# Recognizing a Charged Helical Surface on a Cytochrome c Domain

The site on this cytochrome c domain-containing protein poses a problem of mixed chemistry. Its helices present lysines and carboxylates right beside methionine, leucine and phenylalanine, so a binder must cover nonpolar surface while accommodating charges that are otherwise well served by water.

Target sequence: MVSRLVIFYAVFISLITFNAHADSHHPQEFLQSISGTKNEGEQVYAHFCVNCHATKPLIPVGAPRIGDEEDWKIRLKQGMDVLFKHTDEGLNAMPPRGGCFECTDKQLILAIKFMLPHATQEKPTK

Starting antibody Fv: VH: QVQLVQSGAEVKKPGASVKVSCKAFGYTFTYYDIHWVRQAPGQGLEWVGWIDPDDGDTNYAQKFQGRVTMTRDTSISTAYMELSRLRSDDTAVYYCARELTVFIGFAIWGQGTMVTVSS VL: DIQMTQSPSSVSASVGDRVTIACRASESIINLLNWYQQRPGKAPQLLIYAADDLESGVPSRFSGSGSGTDFTLTINSLQPEDFATYYCQQVFFSPYTFGGGTKLEIK

A model of the two together, with the target as the first chain:
Amino acid sequence: MVSRLVIFYAVFISLITFNAHADSHHPQEFLQSISGTKNEGEQVYAHFCVNCHATKPLIPVGAPRIGDEEDWKIRLKQGMDVLFKHTDEGLNAMPPRGGCFECTDKQLILAIKFMLPHATQEKPTK
Amino acid sequence: QVQLVQSGAEVKKPGASVKVSCKAFGYTFTYYDIHWVRQAPGQGLEWVGWIDPDDGDTNYAQKFQGRVTMTRDTSISTAYMELSRLRSDDTAVYYCARELTVFIGFAIWGQGTMVTVSS
Amino acid sequence: DIQMTQSPSSVSASVGDRVTIACRASESIINLLNWYQQRPGKAPQLLIYAADDLESGVPSRFSGSGSGTDFTLTINSLQPEDFATYYCQQVFFSPYTFGGGTKLEIK
Repeated sequence: MVSRLVIFYAVFISLITFNAHADSHHPQEFLQSISGTKNEGEQVYAHFCVNCHATKPLIPVGAPRIGDEEDWKIRLKQGMDVLFKHTDEGLNAMPPRGGCFECTDKQLILAIKFMLPHATQEKPTK
Repeated sequence: QVQLVQSGAEVKKPGASVKVSCKAFGYTFTYYDIHWVRQAPGQGLEWVGWIDPDDGDTNYAQKFQGRVTMTRDTSISTAYMELSRLRSDDTAVYYCARELTVFIGFAIWGQGTMVTVSS
Repeated sequence: DIQMTQSPSSVSASVGDRVTIACRASESIINLLNWYQQRPGKAPQLLIYAADDLESGVPSRFSGSGSGTDFTLTINSLQPEDFATYYCQQVFFSPYTFGGGTKLEIK
């Protein structure tokens, strides 16, 4: 009786994972596949952030737009700890972690960095 | 060349004030925060604070709150740090530094300004 | 304030050696950690930012690793110009505190 319940539960979990071919499975595979690449932040942005943070967002909720100096300046003055806290916990219409619960904290920082204005990302001139 | 050039060495008595300048070259001065970092002889680095040259906003380490004032003159691309009520333990080299970007390190440093406080 | 603890405070090594320097933050700073080299009488120079990204012009024998609270700077195959003092710095929480430094001396 207990053995069959455990087997049924394990088989049910396997079927859910198999049938969920799948939103929950795809994020982990994707995030592992981009880890350590040069464009990791851009790929996190494109996959999880772009619908709200693009220059012409599909979901127009007043999110700071990618590369927009005015949108980002006030948020950056609050400090990275505040900015990350709002990303992690959510703020207004922004869901916690931008909906990427599988993202590492480093991946969220890289996505934020990718969205910052180009002038604040200026390459070093030495 | 992007560079920061600081004012020359200063010798002060306890209780006086000092104002160190930091002139920026080769970039748009108002686009980047200027940080101030000090180093007592034979000691480590200590962060003092930053100024945003665009609007003059500042943030000071609590240790210096009430004694430090950071200002800038955008017409000559120059940041200033003033430290008042000097003590002998304020003897240090004072550096200005520019962030590369918001959470990237200080890639551009001034040459340093020695401030000596002695009776 | 975030306390940044470096260890060791000094290390003696020979040219060609591999050296590791540790930096621990009192709270998580994610990956917002920088490493600096300071030669005597000179301003600090940025080596590594974001824990593991080499600054432009820094030799590949330098590498950084870690996240959260524990970070490491590694120098492979020491060169004569590497004998200096090394500092870590966090840039997540204001004030942006430095570690106490690690002096790397020739044996």

Nothing here rests on measurement: structures and outcomes alike are computed. The prefixes H: and L: mark the antibody's heavy and light chains, and unprefixed residues belong to the target. Numbering runs sequentially along each chain. Each mutant is made from the current lead, the best design so far, and compared with it. Only improvements are carried forward.

## Heavy-chain loops facing Glu69, Lys73 and Lys77

Relative to the starting design, H:D52G is predicted to bind worse. H:Asp52 belongs to a cluster of aspartates in CDR-H2 and forms a salt bridge with Lys77. Glycine removes that carboxylate and allows the backbone more freedom. Either change could be costly, but the mutant's modelled placement is too uncertain to show what happens to the contacts.

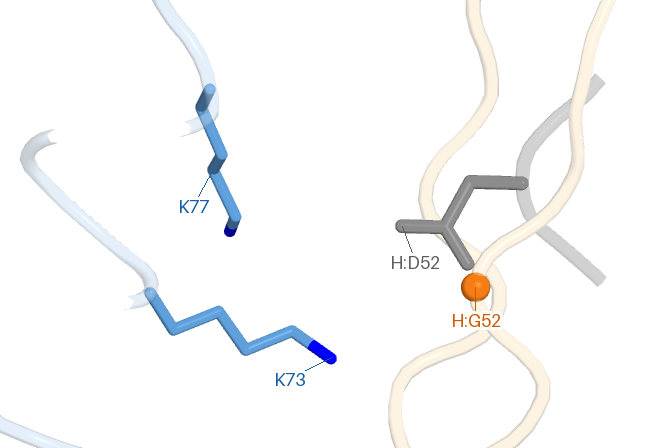
H:D52G with target Lys73 and Lys77, the old side chain in gray, the new residue in orange and the target residues in blue. Only one of the repeated predictions is pictured each time, with dashes for its possible hydrogen bonds; the text goes by what most predictions agree on, which may be fewer bonds.

I'd call H:Y31K a predicted winner for binding the target, and it becomes the current lead. The CDR-H1 tyrosine has no consistent partner, whereas lysine makes a salt bridge with Glu69. Elsewhere, H:Ile104 loses its contact with Lys113. The ion pair is a tempting explanation, but this comparison cannot separate the value of adding lysine from that of removing an idle aromatic ring.

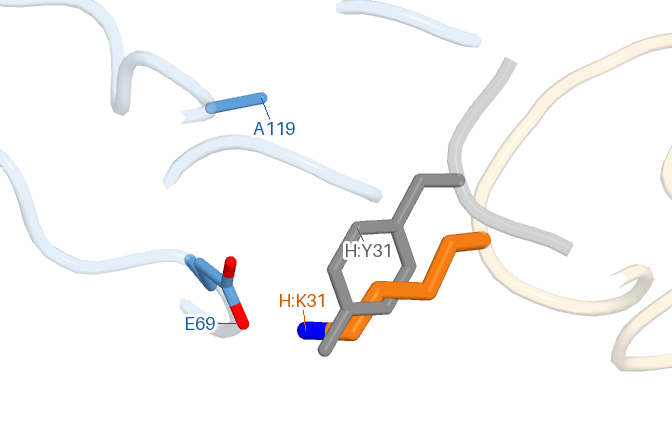
H:Y31K with target Glu69 and Ala119.

## CDR-L3 beside Gln78 and Gly79

As for L:S94Y, the binder ends up with far better predicted binding, and the mutation is kept. Serine makes no lasting contact, while tyrosine lies against Gln78 and Gly79. Glycine leaves the target backbone exposed, which plausibly suits a flat ring. The antibody also shifts on the target, bringing H:Trp50 and H:Asp52 against Lys77, so some of the benefit may arise beyond the tyrosine itself.

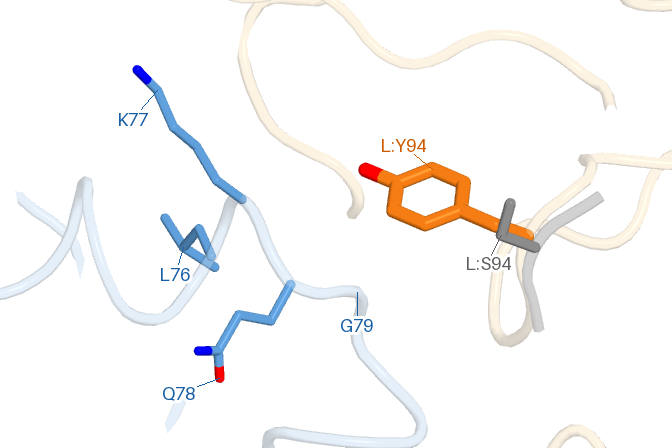
L:S94Y with target Leu76, Lys77, Gln78 and Gly79.

## The loop around Glu122

Relative to the current lead, L:E55K is expected to bind about the same. The CDR-L2 glutamate has no regular target contact, and lysine only grazes Glu122. Several CDR-H3 contacts rearrange and H:Asp52 loses a salt bridge to Lys73, with no evident net effect. Opposite charges that meet so loosely are probably screened by water.

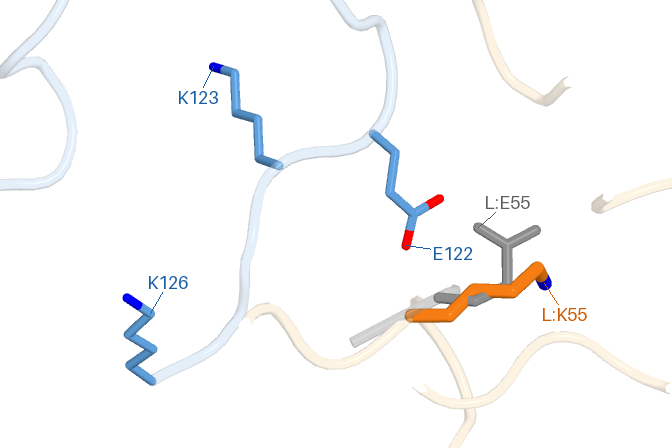
L:E55K with target Glu122, Lys123 and Lys126.

I'd call H:Y32N neutral for predicted binding. In CDR-H1, H:Tyr32 rests against Glu122 and hydrogen-bonds to it, and asparagine keeps neither interaction. H:Asp54 also comes near the like-charged Glu70. These changes look unfavorable, so the unchanged outcome suggests that the Glu122 contact contributes little. The lead retains its tyrosine.

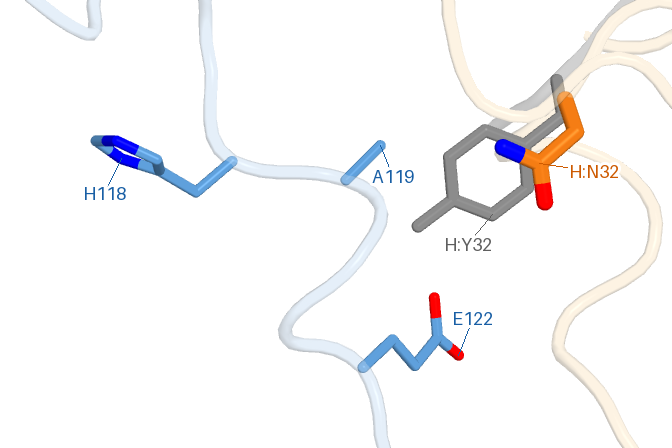
H:Y32N with target His118, Ala119 and Glu122.

## The Met80 and Phe84 patch and its neighboring lysines

With L:F92V, the binder is predicted to end up binding far worse. In CDR-L3, L:Phe92 covers Met80, Asp81 and Phe84, and its backbone hydrogen-bonds to that of Asp81. Valine still touches Met80 and Asp81 and makes backbone hydrogen bonds with both, but it does not reach Phe84. L:Ile30 also loses contact with Lys106. Backbone pairing apparently cannot replace the ring's nonpolar coverage.

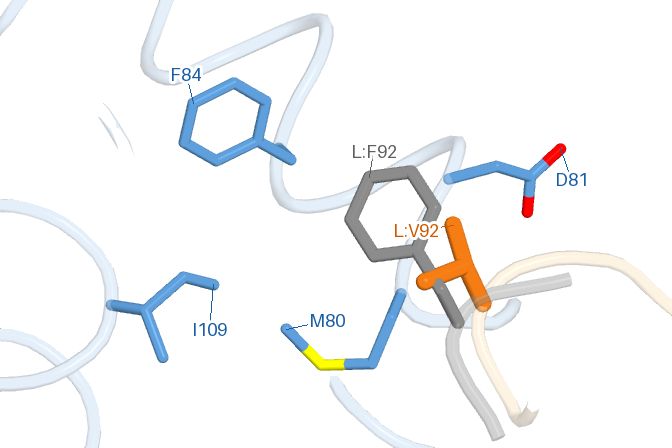
L:F92V with target Met80, Asp81, Phe84 and Ile109.

Relative to the current lead, H:D33Y + H:I104Y is predicted to bind better, and both mutations are carried forward. Neither original residue holds a stable contact in the preceding lead. H:Tyr33 in CDR-H1 now brushes Leu76 and Lys77, while H:Tyr104 in CDR-H3 settles against Lys113. An aromatic face can suit lysine, whose charge sits at the end of a hydrocarbon chain.

Among the accompanying changes, H:Phe103 trades Ile109 and Lys113 for Leu76 and Gly79, H:Val102 leaves Met80, and H:Asp55 moves against Lys73. Neither tyrosine is tested alone, so the credit belongs to the pair.

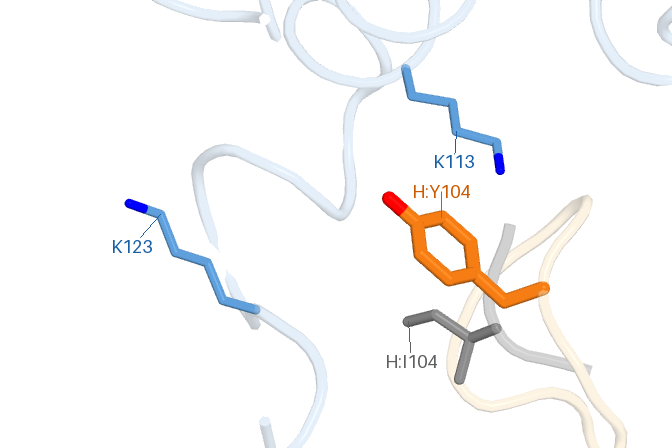
H:I104Y with target Lys113 and Lys123.

I'd expect L:N31D + L:F93K to be neutral for binding the target. In CDR-L1, asparagine only skims Lys106 and Ile109, whereas aspartate sits against Lys106, though without a salt bridge. In CDR-L3, lysine contacts Asp81 just as phenylalanine does, and L:Phe92 gains a backbone hydrogen bond to Met80. Both new charges complement their neighbors, but proximity may not be enough to repay the cost of shedding water.

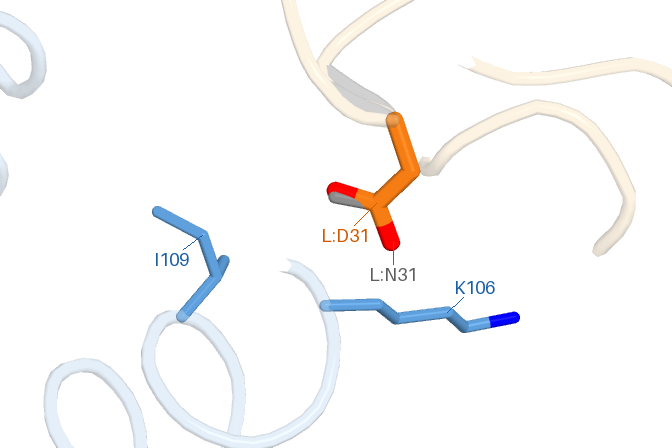
L:N31D with target Lys106 and Ile109.

As for H:K31F + L:F92Y, the binder ends up with weaker predicted binding. H:Phe31 gives up the Glu69 salt bridge for a glancing contact with Ala119. L:Tyr92 keeps the partners and backbone hydrogen bond of phenylalanine, while bringing a hydroxyl to a largely nonpolar patch. The penalty could come from the poorly engaged heavy-chain ring, the added hydroxyl or both.

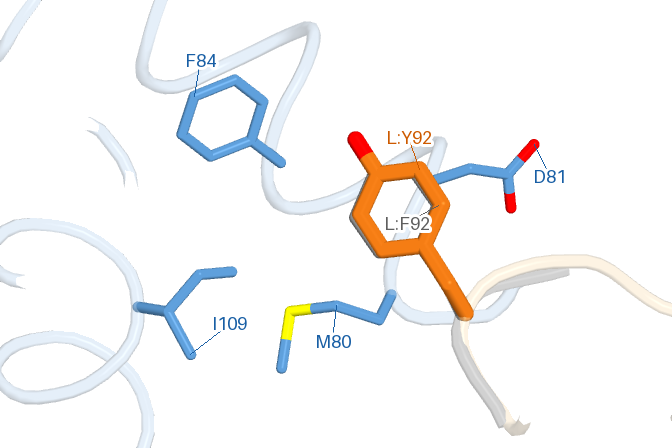
L:F92Y with target Met80, Asp81, Phe84 and Ile109.

Compared with the current lead, L:F92W is computed to bind worse. Tryptophan still meets Met80, Asp81 and Phe84 and preserves the backbone bond, and H:Arg98 even gains a salt bridge to Glu122. The contacts do not explain the loss. Taken with valine, the result suggests that this patch prefers the size and shape of a phenyl ring.

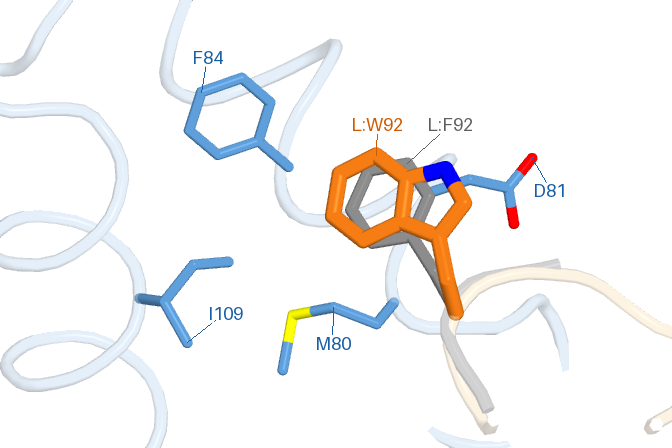
L:F92W with target Met80, Asp81, Phe84 and Ile109.

## The surface around Glu69 and His118

I'd call H:K31D neutral for predicted binding. Reversing the charge replaces the salt bridge to Glu69 with a close approach of like charges, although aspartate also gains contact with His118. That contact may compensate, or the salt bridge may be worth little. The earlier benefit of lysine over tyrosine may therefore reflect a preference for a polar, nonaromatic residue, whichever charge it carries.

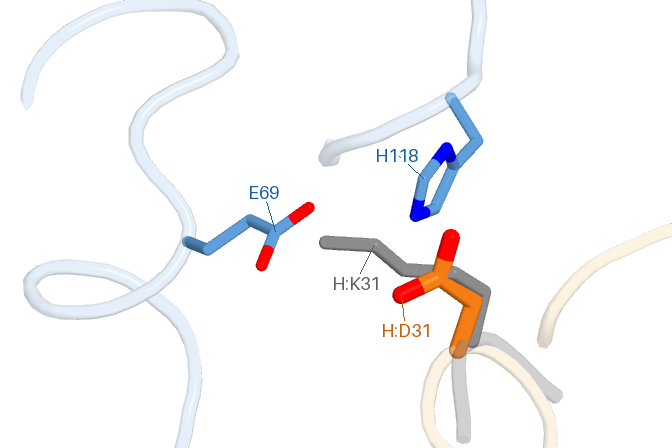
H:K31D with target Glu69 and His118.

With H:T101D, the binder is predicted to end up binding about as well as before. The CDR-H3 threonine lies against His118. Aspartate does the same and adds a hydrogen bond to the backbone of Ala119. The new bond probably just replaces one with water, and threonine stays in the lead.

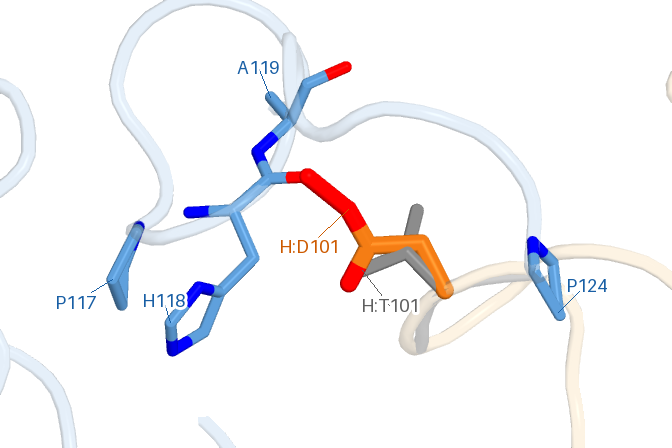
H:T101D with target Pro117, His118, Ala119 and Pro124.

## CDR-H1 and the light-chain loops

Relative to the current lead, H:K31Y + L:F92K is predicted to bind far worse. H:Tyr31 loses the Glu69 salt bridge and again finds no regular partner. L:Lys92 retains the contact and backbone bond with Asp81 but leaves Met80 and Phe84. The earlier single mutants suggest that both changes cost something, since one restores an idle ring and the other uncovers nonpolar surface, but their shares cannot be separated.

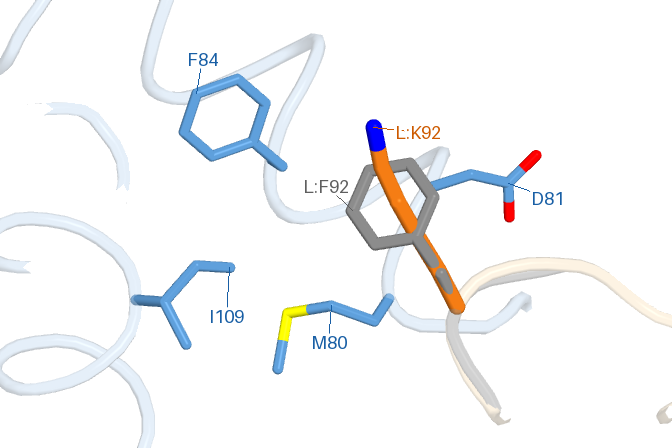
L:F92K with target Met80, Asp81, Phe84 and Ile109.

I'd expect L:L54Y to be neutral for binding the target. The CDR-L2 leucine has no persistent contact, and tyrosine only just reaches Lys123. H:Val2 and H:Ile108 come against Pro124 without apparent benefit. A ring this far out probably buries too little surface to matter.

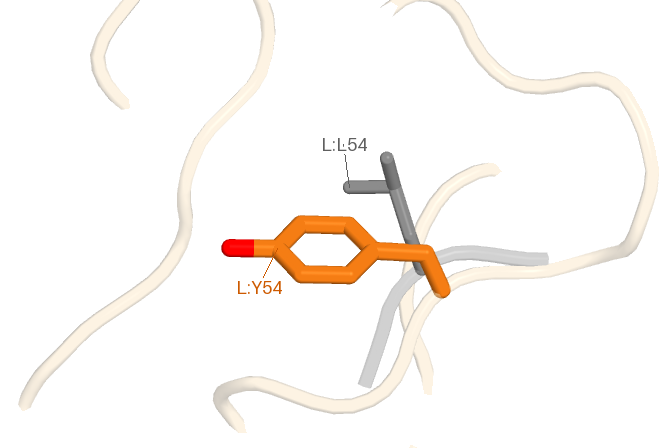
L:L54Y, with no target residue near enough to be drawn.

## The interface as a whole

The best design in the series carries H:Y31K + H:D33Y + H:I104Y + L:S94Y. It is predicted to bind far better than the start, and its interface is modelled with confidence.

Final sequence: VH: QVQLVQSGAEVKKPGASVKVSCKAFGYTFTKYYIHWVRQAPGQGLEWVGWIDPDDGDTNYAQKFQGRVTMTRDTSISTAYMELSRLRSDDTAVYYCARELTVFYGFAIWGQGTMVTVSS VL: DIQMTQSPSSVSASVGDRVTIACRASESIINLLNWYQQRPGKAPQLLIYAADDLESGVPSRFSGSGSGTDFTLTINSLQPEDFATYYCQQVFFYPYTFGGGTKLEIK

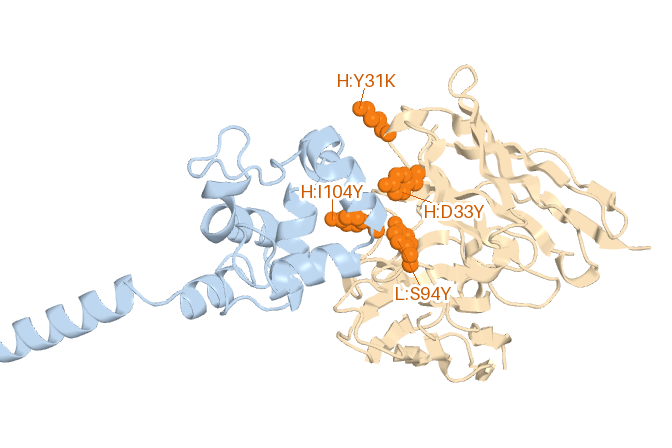
The final complex, with the target in pale blue, the binder in pale orange and side chains that differ from the start as orange spheres.

The predictions favor well-seated aromatic rings, above all phenylalanine at L:92 over Met80 and Phe84, and tyrosine at L:94 against Gln78 and Gly79. Tyrosines at H:33 and H:104 are favored as a pair. H:Phe103, L:Ile30 and L:Leu32 extend the nonpolar cover in the model, although no mutant tests them.

Around this core, the modelled interface meets target lysines with carboxylates. H:Asp52, H:Asp54, H:Asp55 and H:Asp57 surround Lys73 and Lys77, while L:Asp52 and L:Asp53 pair with Lys106 and Lys126. Of these, only H:Asp52 is probed, and it is preferred to glycine. At H:31, lysine and aspartate serve about equally.

The predictions argue against shrinking, enlarging or charging L:Phe92, stripping the side chain from H:Asp52, or leaving an unengaged aromatic ring at H:31. They offer little reward for extra contacts along the target's stretch from His118 to Pro124.